A nanobody against a DUF1795 domain-containing protein

The target is a DUF1795 domain-containing protein from Prevotellaceae, and the sequence used may represent one domain of it. The site is formed by a helix, the loop leading into it and the edge of a neighbouring strand, and it mixes exposed hydrophobic side chains with polar and charged ones.

Target sequence: MNPLSLSSINSNSPYEVKQRGDETFSFITDSSAEIFVSFEEDDILQSGLSYQFGISNPKGSKSPRDLKVRDTILSIVQEFFEKNQAGLLYICETGDGMQKMRNRLFKYWFSLYGKSDDYYFQPMTIYDEDENENFAALIIRYDNPKFSDIVKEFTTTINLLNSKPTAGE

Starting binder, a nanobody of 117 residues: EVQLVESGGGLVQPGGSLRLSCVGSGRGFSSYIVGWYRQAPGQEPEFLARILTDGGTIYADSVKGRFTISRDLAKSTVYLQMDYLKPEDTAVYYCNALSAPLIDNAWGQGTQVTVSS

Predicted starting complex, target first:
């Protein structure tokens, strides 16, 4: 991953973003929650360069409408795309029975970010082995040279993951 | 799967114009995102322009203002109008059609464009 500029991130970010590792960033919210953002090189998609986007403490349970969190995340991701010609994958965690609400919140945040003429946003649902819904998405610039290959592979991969083995398998 | 046929390539002098066509066979061509790429010998493929399903257009900076992507849905055809052509525009030009809902990503065989005096 090409390095990100903290000065560029912080010029447009409501919360101050700090670097915690080569591919890990954090910020502290008004409610004193520390939110971590990570980028890890993806090996699921083979058609082009992609990264897995991680947010720990995504619940924001005390302030799910904290627009400063959204705008801070958007500033980090904008800088990622300025420095890296790659697809960005993310998966929303579940496990507390609130996954439908959390999935709606993350879809809302990323659809507003994935706005505009510059970015393709492809949300999809993954079902776990208990058939619980998990949110996944691809964000990619329309001008990425591998755009069509990455989009097709992402869609194919999620559809395969959602396929259940037949009794004859 | 959609089948794509490019046409309209040829030899042109610097400063000239060409119009490339990409004809899609198959149902629902309007649901495809269609793009133009080019590849010169010894180089990586280069994205040029894309037309979205809603008709929105995207251009690479290298061709912005000289190339125009458009479509005729009734003819299942996407065009690339290329103006003010330069010798560095010499390449094989490829059309691509993507539909995520149909899981379809098709490429044409390409059409040669040569710009020389």

Residues are numbered sequentially along each chain, not by an antibody scheme. However plausible they look, all structures and binding effects described here are computed rather than measured.

In the starting design, binder I33 in CDR1 rests on target Y120 and F147. From the framework, Y37 packs on target P145 and hydrogen-bonds to its backbone, while F47 lies against target D143. The CDR2 residues R50, L52 and I58 gather around target Y142, and the CDR3 residues N96, L98, I103 and N105 follow the target helix from F147 to T155. Each round makes replacements in the current lead, the best design so far, and is judged against it.

The first round combines R50L in CDR2 with N105F in CDR3. Following these replacements, predicted binding is greatly reduced. In the lead, R50 hydrogen-bonds to the backbone of target Y142 and leans on F147, while N105 hydrogen-bonds to target S148 and D149. The variant cannot be placed reliably on the target. Neither new side chain can form such bonds, a likely cost, though the two effects cannot be separated. The starting design remains the lead.

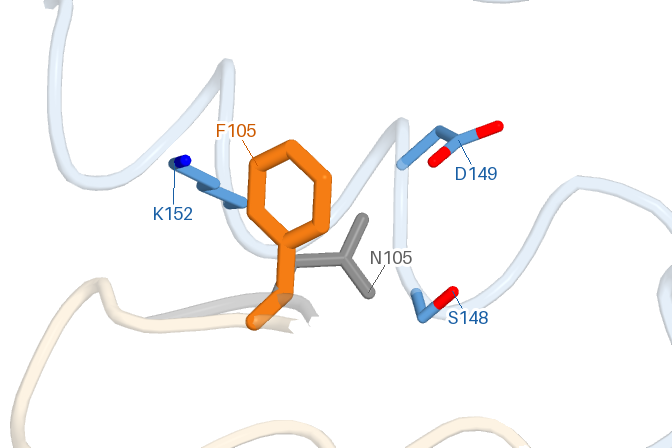
N105F overlaid on the lead's pose near target S148, D149 and K152, with the old side chain gray, the new one orange and target residues blue. In every panel, a dashed line is a polar contact in that particular model; only those that persist from model to model count as bonds in the text.

L52R in the binder's CDR2 is expected to raise affinity for the target. The leucine only packs against target Y142. Arginine keeps that contact and also reaches target D117, forming a salt bridge and a hydrogen bond to its backbone, while binder R50 gains packing on Y142. Arginine seems to suit this spot because its hydrocarbon stem can lie on the ring while its charged tip meets the acidic loop. L52R is carried forward into the current lead.

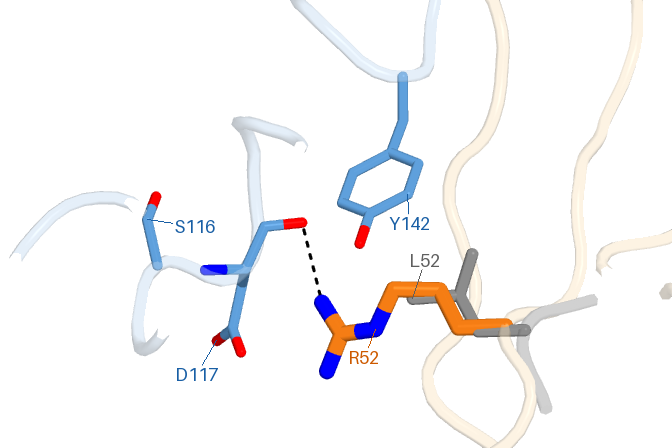
L52R beside target S116, D117 and Y142.

The variant pairing R50V with L98I in CDR3 is predicted to be strongly affinity-lowering. Binder R50 had touched both Y142 and F147 of the target, and L98 had covered F147, S148 and V151 at the start of the helix. No dependable binding mode emerges. Valine lacks the reach and hydrogen-bonding groups of arginine, which may matter, but the pair does not reveal which replacement is responsible. Neither is kept.

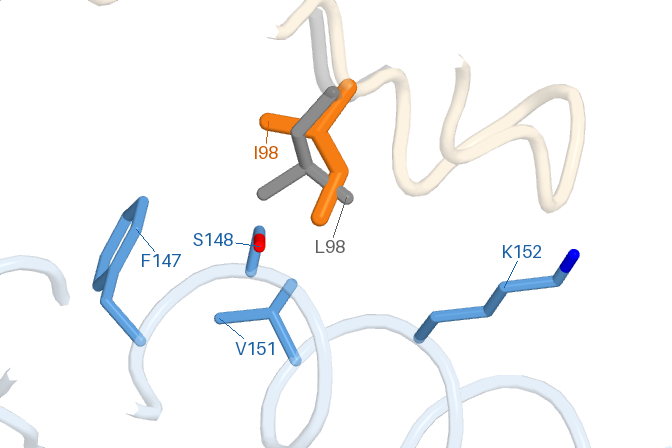
L98I beside target F147, S148, V151 and K152.

Following R52F, modelled binding falls sharply. Phenylalanine could in principle stack on target Y142, but it cannot reproduce the arginine's salt bridge or hydrogen bond with target D117, and the complex is no longer well defined. Since the starting leucine also lacks those bonds and still finds the site, the ring's rigid bulk may be an additional problem. R52 stays.

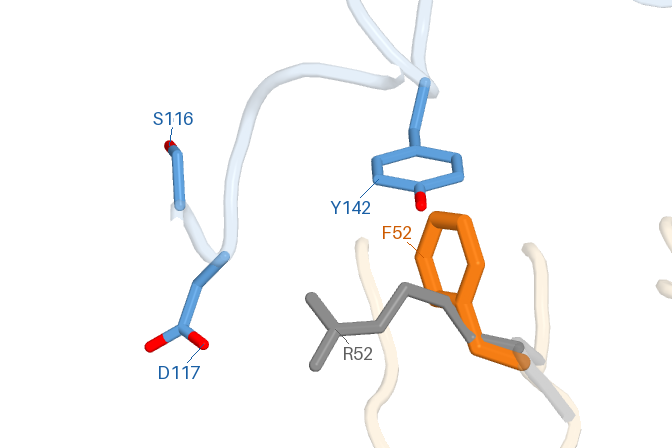
R52F overlaid on the lead's pose near target S116, D117 and Y142.

L98M is expected to lower affinity considerably. Leucine fits against target F147, S148 and V151, whereas the methionine variant has no trustworthy placement. Both side chains are hydrophobic, so that property alone is evidently not enough. The patch may prefer a compact, branched shape to a long, flexible one, and the lead keeps its leucine.

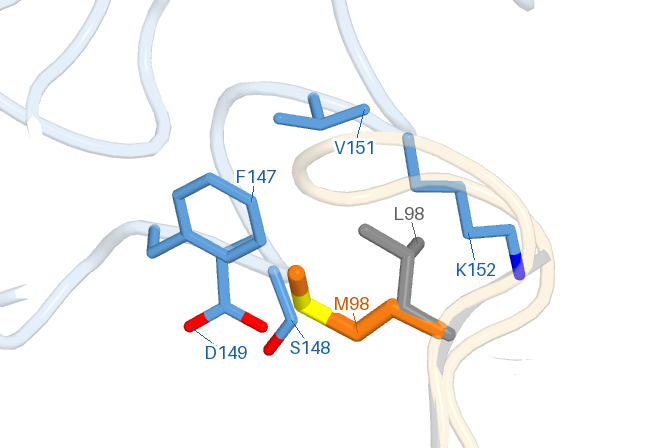
L98M overlaid on the lead's pose near target F147, S148 and V151.

Variant I58M, in CDR2, is computed to be strongly affinity-lowering. The isoleucine packs on target Y142, and with methionine the binder's position becomes uncertain. The loss of one packing contact does not readily explain so large an effect. I58 is retained.

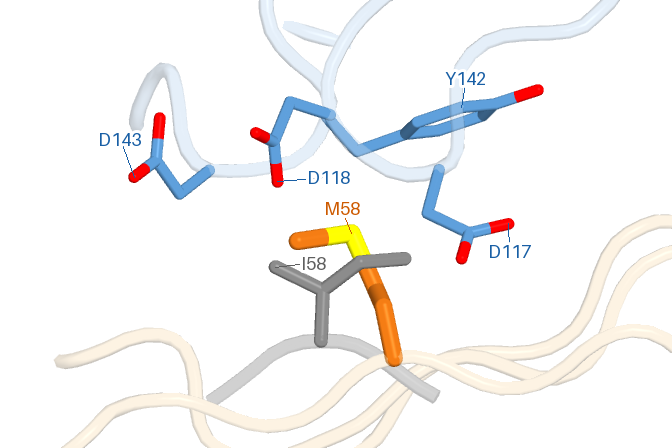
I58M beside target D117, D118, Y142 and D143.

Following L98T and I103T, both in CDR3, predicted binding is much weaker. In the lead these residues cover successive stretches of the target helix, L98 at F147 and V151, and I103 at K152, T155 and T156. The variant yields no convincing complex. Threonine is smaller and more polar than either, so the pair probably withdraws too much nonpolar surface. Both replacements are dropped.

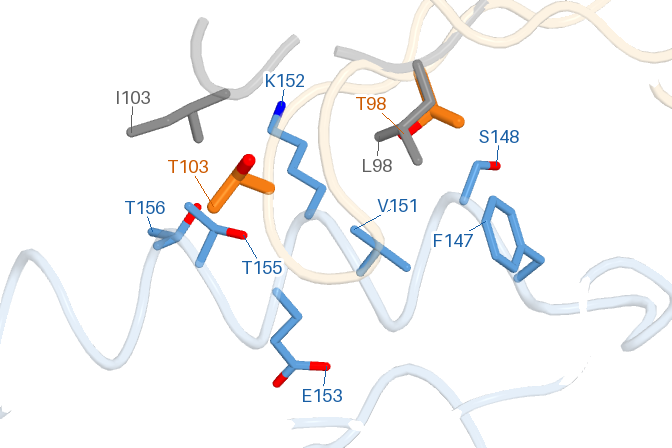
L98T and I103T overlaid on the lead's pose along the target helix, including F147, V151, K152 and T155.

L98T together with I103H is expected to lower affinity greatly. Here the modelled binder still settles on the site. T98 touches target S148 and V151 but loses F147, and H103 only grazes target K152, T155 and N159 where isoleucine had packed against the helix. Elsewhere, binder R52 gains a hydrogen bond to the backbone of target S116, and binder A100 meets target Q122. These additions apparently cannot make up for the thinner packing along the helix, and the lead is unchanged.

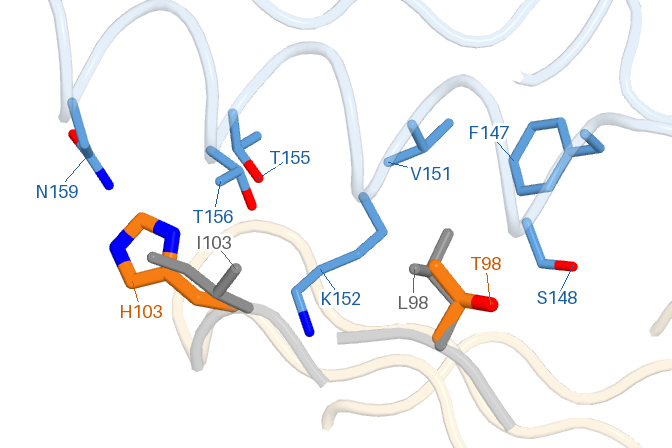
L98T and I103H beside target F147, S148, V151, K152, T155 and N159.

Variant L98R is predicted to be strongly affinity-lowering. It puts a long, charged side chain where leucine had covered target F147 and V151, and no stable arrangement is found. Burying a charge on this nonpolar patch, close to the positive target K152, is probably costly. The replacement is discarded.

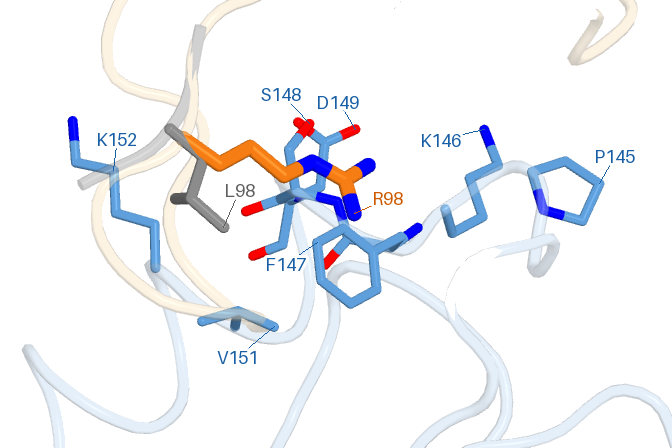
L98R overlaid on the lead's pose near target F147, D149, V151 and K152.

Following N96Q and L98I in CDR3, computed binding drops steeply. Binder N96 had hydrogen-bonded to target S148, which L98 also touches, and the variant's orientation is left unresolved. Glutamine keeps the amide but carries it one carbon farther out, which could spoil a closely spaced bond. That is an inference, as N96Q is not tested alone. Neither change is adopted.

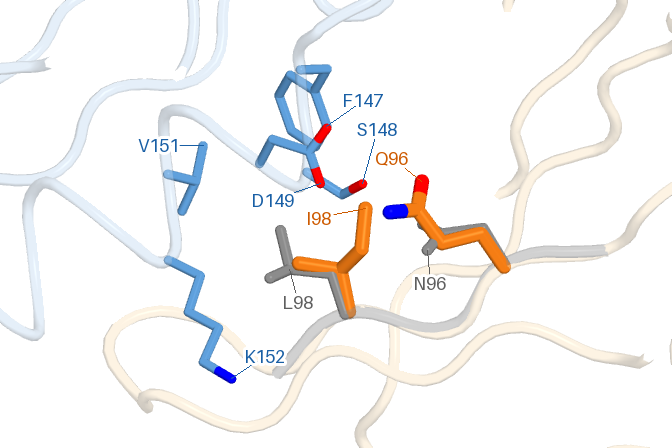
N96Q and L98I overlaid on the lead's pose near target F147, S148 and D149.

R52F combined with I103Y is expected to lower affinity substantially. The bonds from R52 to target D117 are given up, a broad ring replaces the isoleucine on target K152, T155 and T156, and no reliable complex results. R52F is already very damaging alone, so little can be learned about tyrosine at 103. The lead stands.

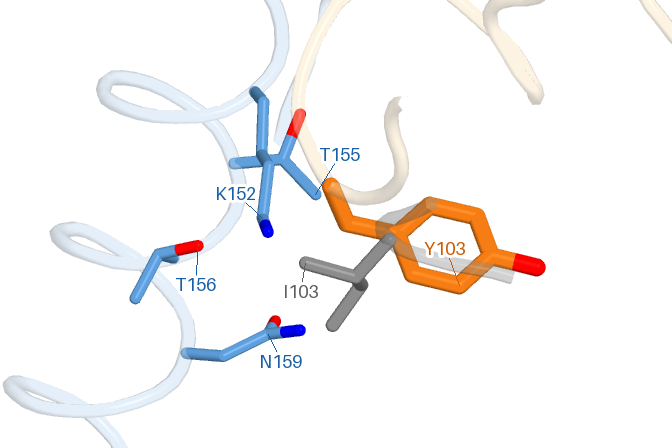
I103Y overlaid on the lead's pose near target K152, T155, T156 and N159.

The variant carrying R52Q and L98Q is modelled as strongly affinity-lowering. It has no clear seat on the target. Glutamine at 52 can donate a hydrogen bond but has no charge to pair with target D117, and at 98 it brings a polar amide to target F147 and V151. Either mismatch could contribute, and both replacements are set aside.

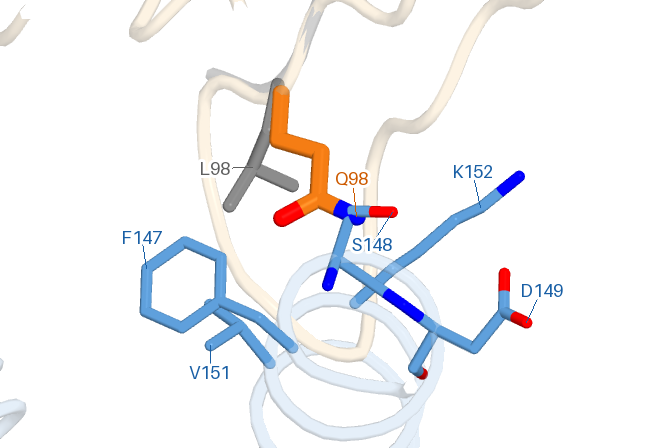
L98Q overlaid on the lead's pose near target F147, S148 and V151.

Following G56F in CDR2 and I103L in CDR3, predicted binding is enhanced. Glycine has no lasting contact with the target, whereas F56 packs against target D117. L103 keeps to target T155, without the isoleucine's contacts to K152 and T156. The added surface at 56 is a plausible source of the gain, but leucine may also sit more comfortably, and neither replacement is tested alone. Both enter the current lead, in which R52 retains its hydrogen bond to the D117 backbone but no longer shows the salt bridge.

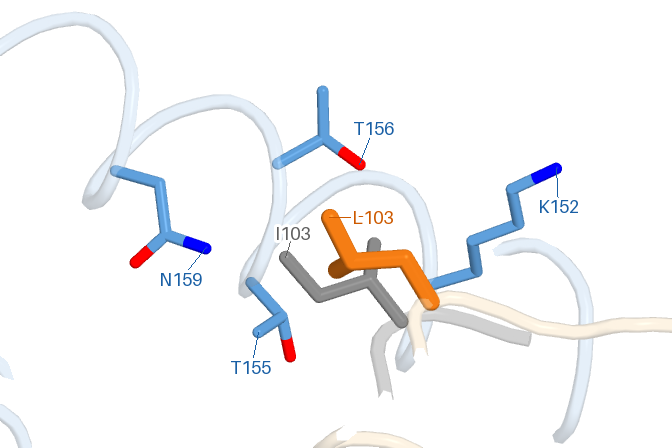
I103L beside target K152, T155, T156 and N159.

R52L with L98I is expected to lower affinity markedly. Returning to leucine at 52 removes the hydrogen bond to the backbone of target D117, while isoleucine alters the shape presented to target F147 and V151. The variant finds no secure position. The lost bond is a reasonable suspect, although this pair alone cannot establish it. The lead keeps R52 and L98.

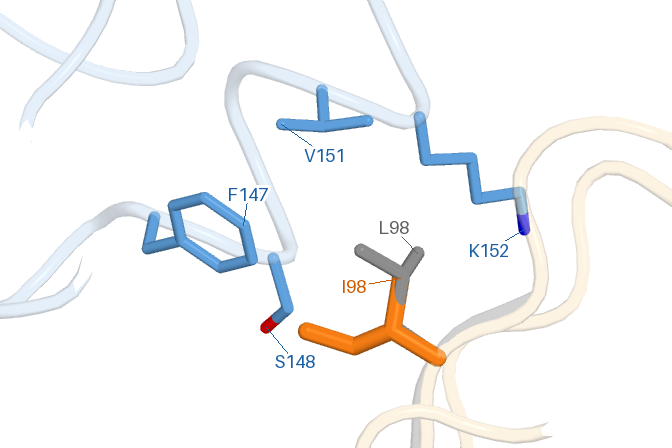
L98I overlaid on the lead's pose near target F147, S148, V151 and K152.

The variant joining I33F in CDR1 with F56T is predicted to be strongly affinity-lowering. I33 had packed against the rings of target Y120 and F147, and F56 against target D117. The variant's docking is indeterminate. A third ring may crowd the two aromatics, and threonine offers D117 less surface, but the share of each is unknown. Neither is carried forward.

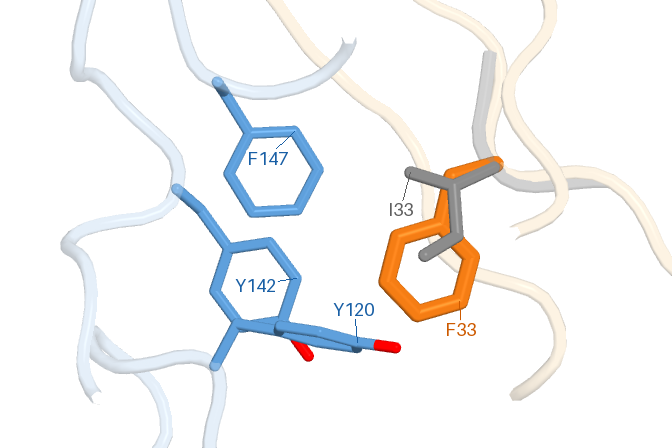
I33F overlaid on the lead's pose near target Y120, Y142 and F147.

Following R50Q, modelled binding is greatly reduced. Arginine lies against target Y142 and F147 while hydrogen-bonding to the Y142 backbone, and without it no credible complex forms. Glutamine is polar too, but shorter and uncharged, so the site probably needs arginine's reach and flat, cationic tip. This agrees with the earlier variants containing leucine or valine here. R50 stays.

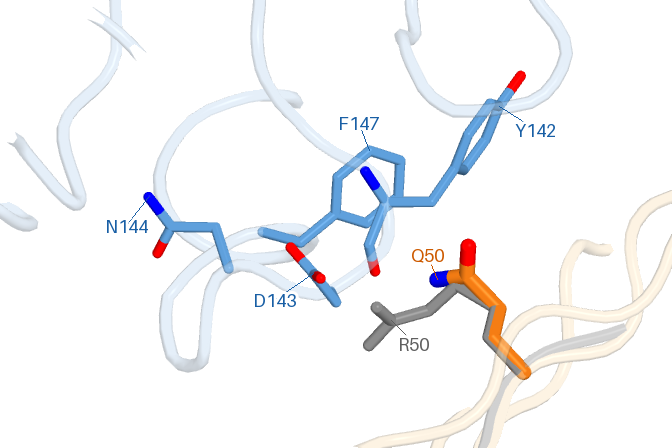
R50Q overlaid on the lead's pose near target Y142, D143, N144 and F147.

R52E is expected to lower affinity severely. Glutamate cannot donate the hydrogen bond that arginine gives to the backbone of target D117, and it brings a negative charge toward that aspartate. The binder's placement becomes unreliable, plausibly for both reasons, and the arginine is kept.

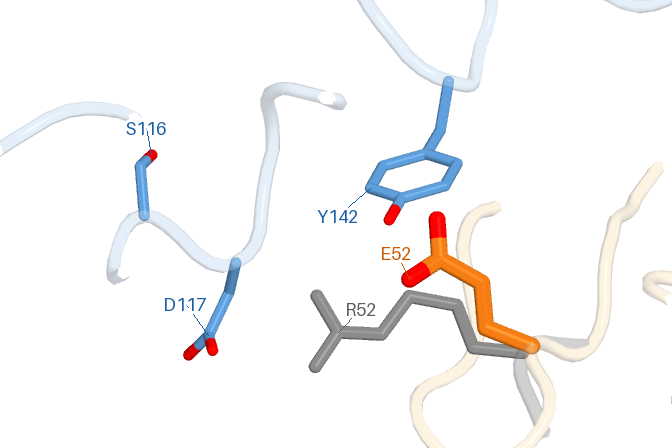
R52E overlaid on the lead's pose near target S116, D117 and Y142.

Variant L98I is predicted to be roughly affinity-preserving. Isoleucine maintains the packing on target F147 and S148 and trades V151 for K152, so a branched hydrophobe of the same size seems acceptable. This points to R52L as the main liability when the two are combined on this same lead. It also casts suspicion on R50V and N96Q, less firmly because they were made on an earlier lead. With no clear gain, L98 is retained.

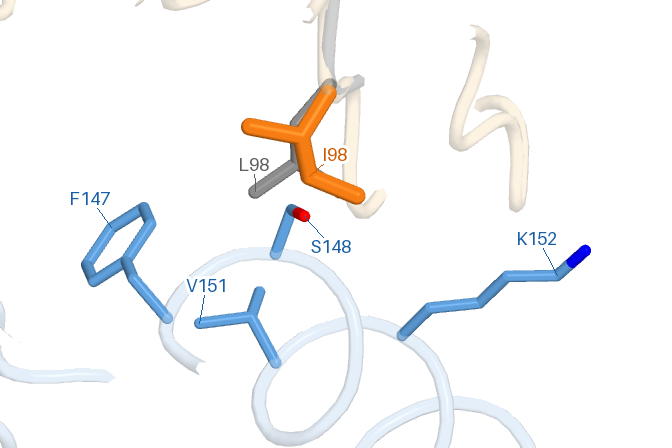
L98I beside target F147, S148, V151 and K152.

The best design overall carries L52R, G56F and I103L. It is predicted to bind far better than the starting design, although its modelled interface is only moderately certain.

Final sequence: EVQLVESGGGLVQPGGSLRLSCVGSGRGFSSYIVGWYRQAPGQEPEFLARIRTDGFTIYADSVKGRFTISRDLAKSTVYLQMDYLKPEDTAVYYCNALSAPLLDNAWGQGTQVTVSS

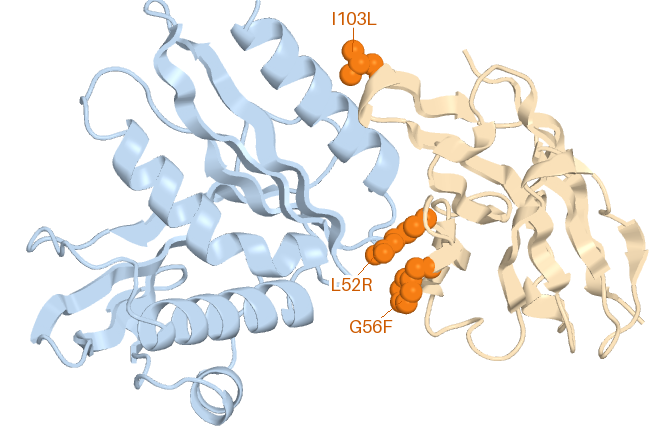
The whole final complex, with the target pale blue, the binder pale orange and the side chains that differ from the start as orange spheres.

For this target, the predictions favor two arginines in the binder's CDR2: R50 against target Y142 and F147, and R52 reaching from Y142 to D117. They favor compact, branched hydrophobes on the nonpolar surfaces, with isoleucine at 58 on target Y142 and leucine or isoleucine at 98 on target F147. Phenylalanine at 56 and leucine at 103 are supported as a pair. Binder I33, the framework aromatics Y37 and F47, and the asparagines at 96 and 105 that bond to target S148 also carry the interface, though none is varied alone. The predictions argue against shortening R50, against an acidic or aromatic residue at 52, against methionine at 58 or 98, and against polar or charged side chains at 98.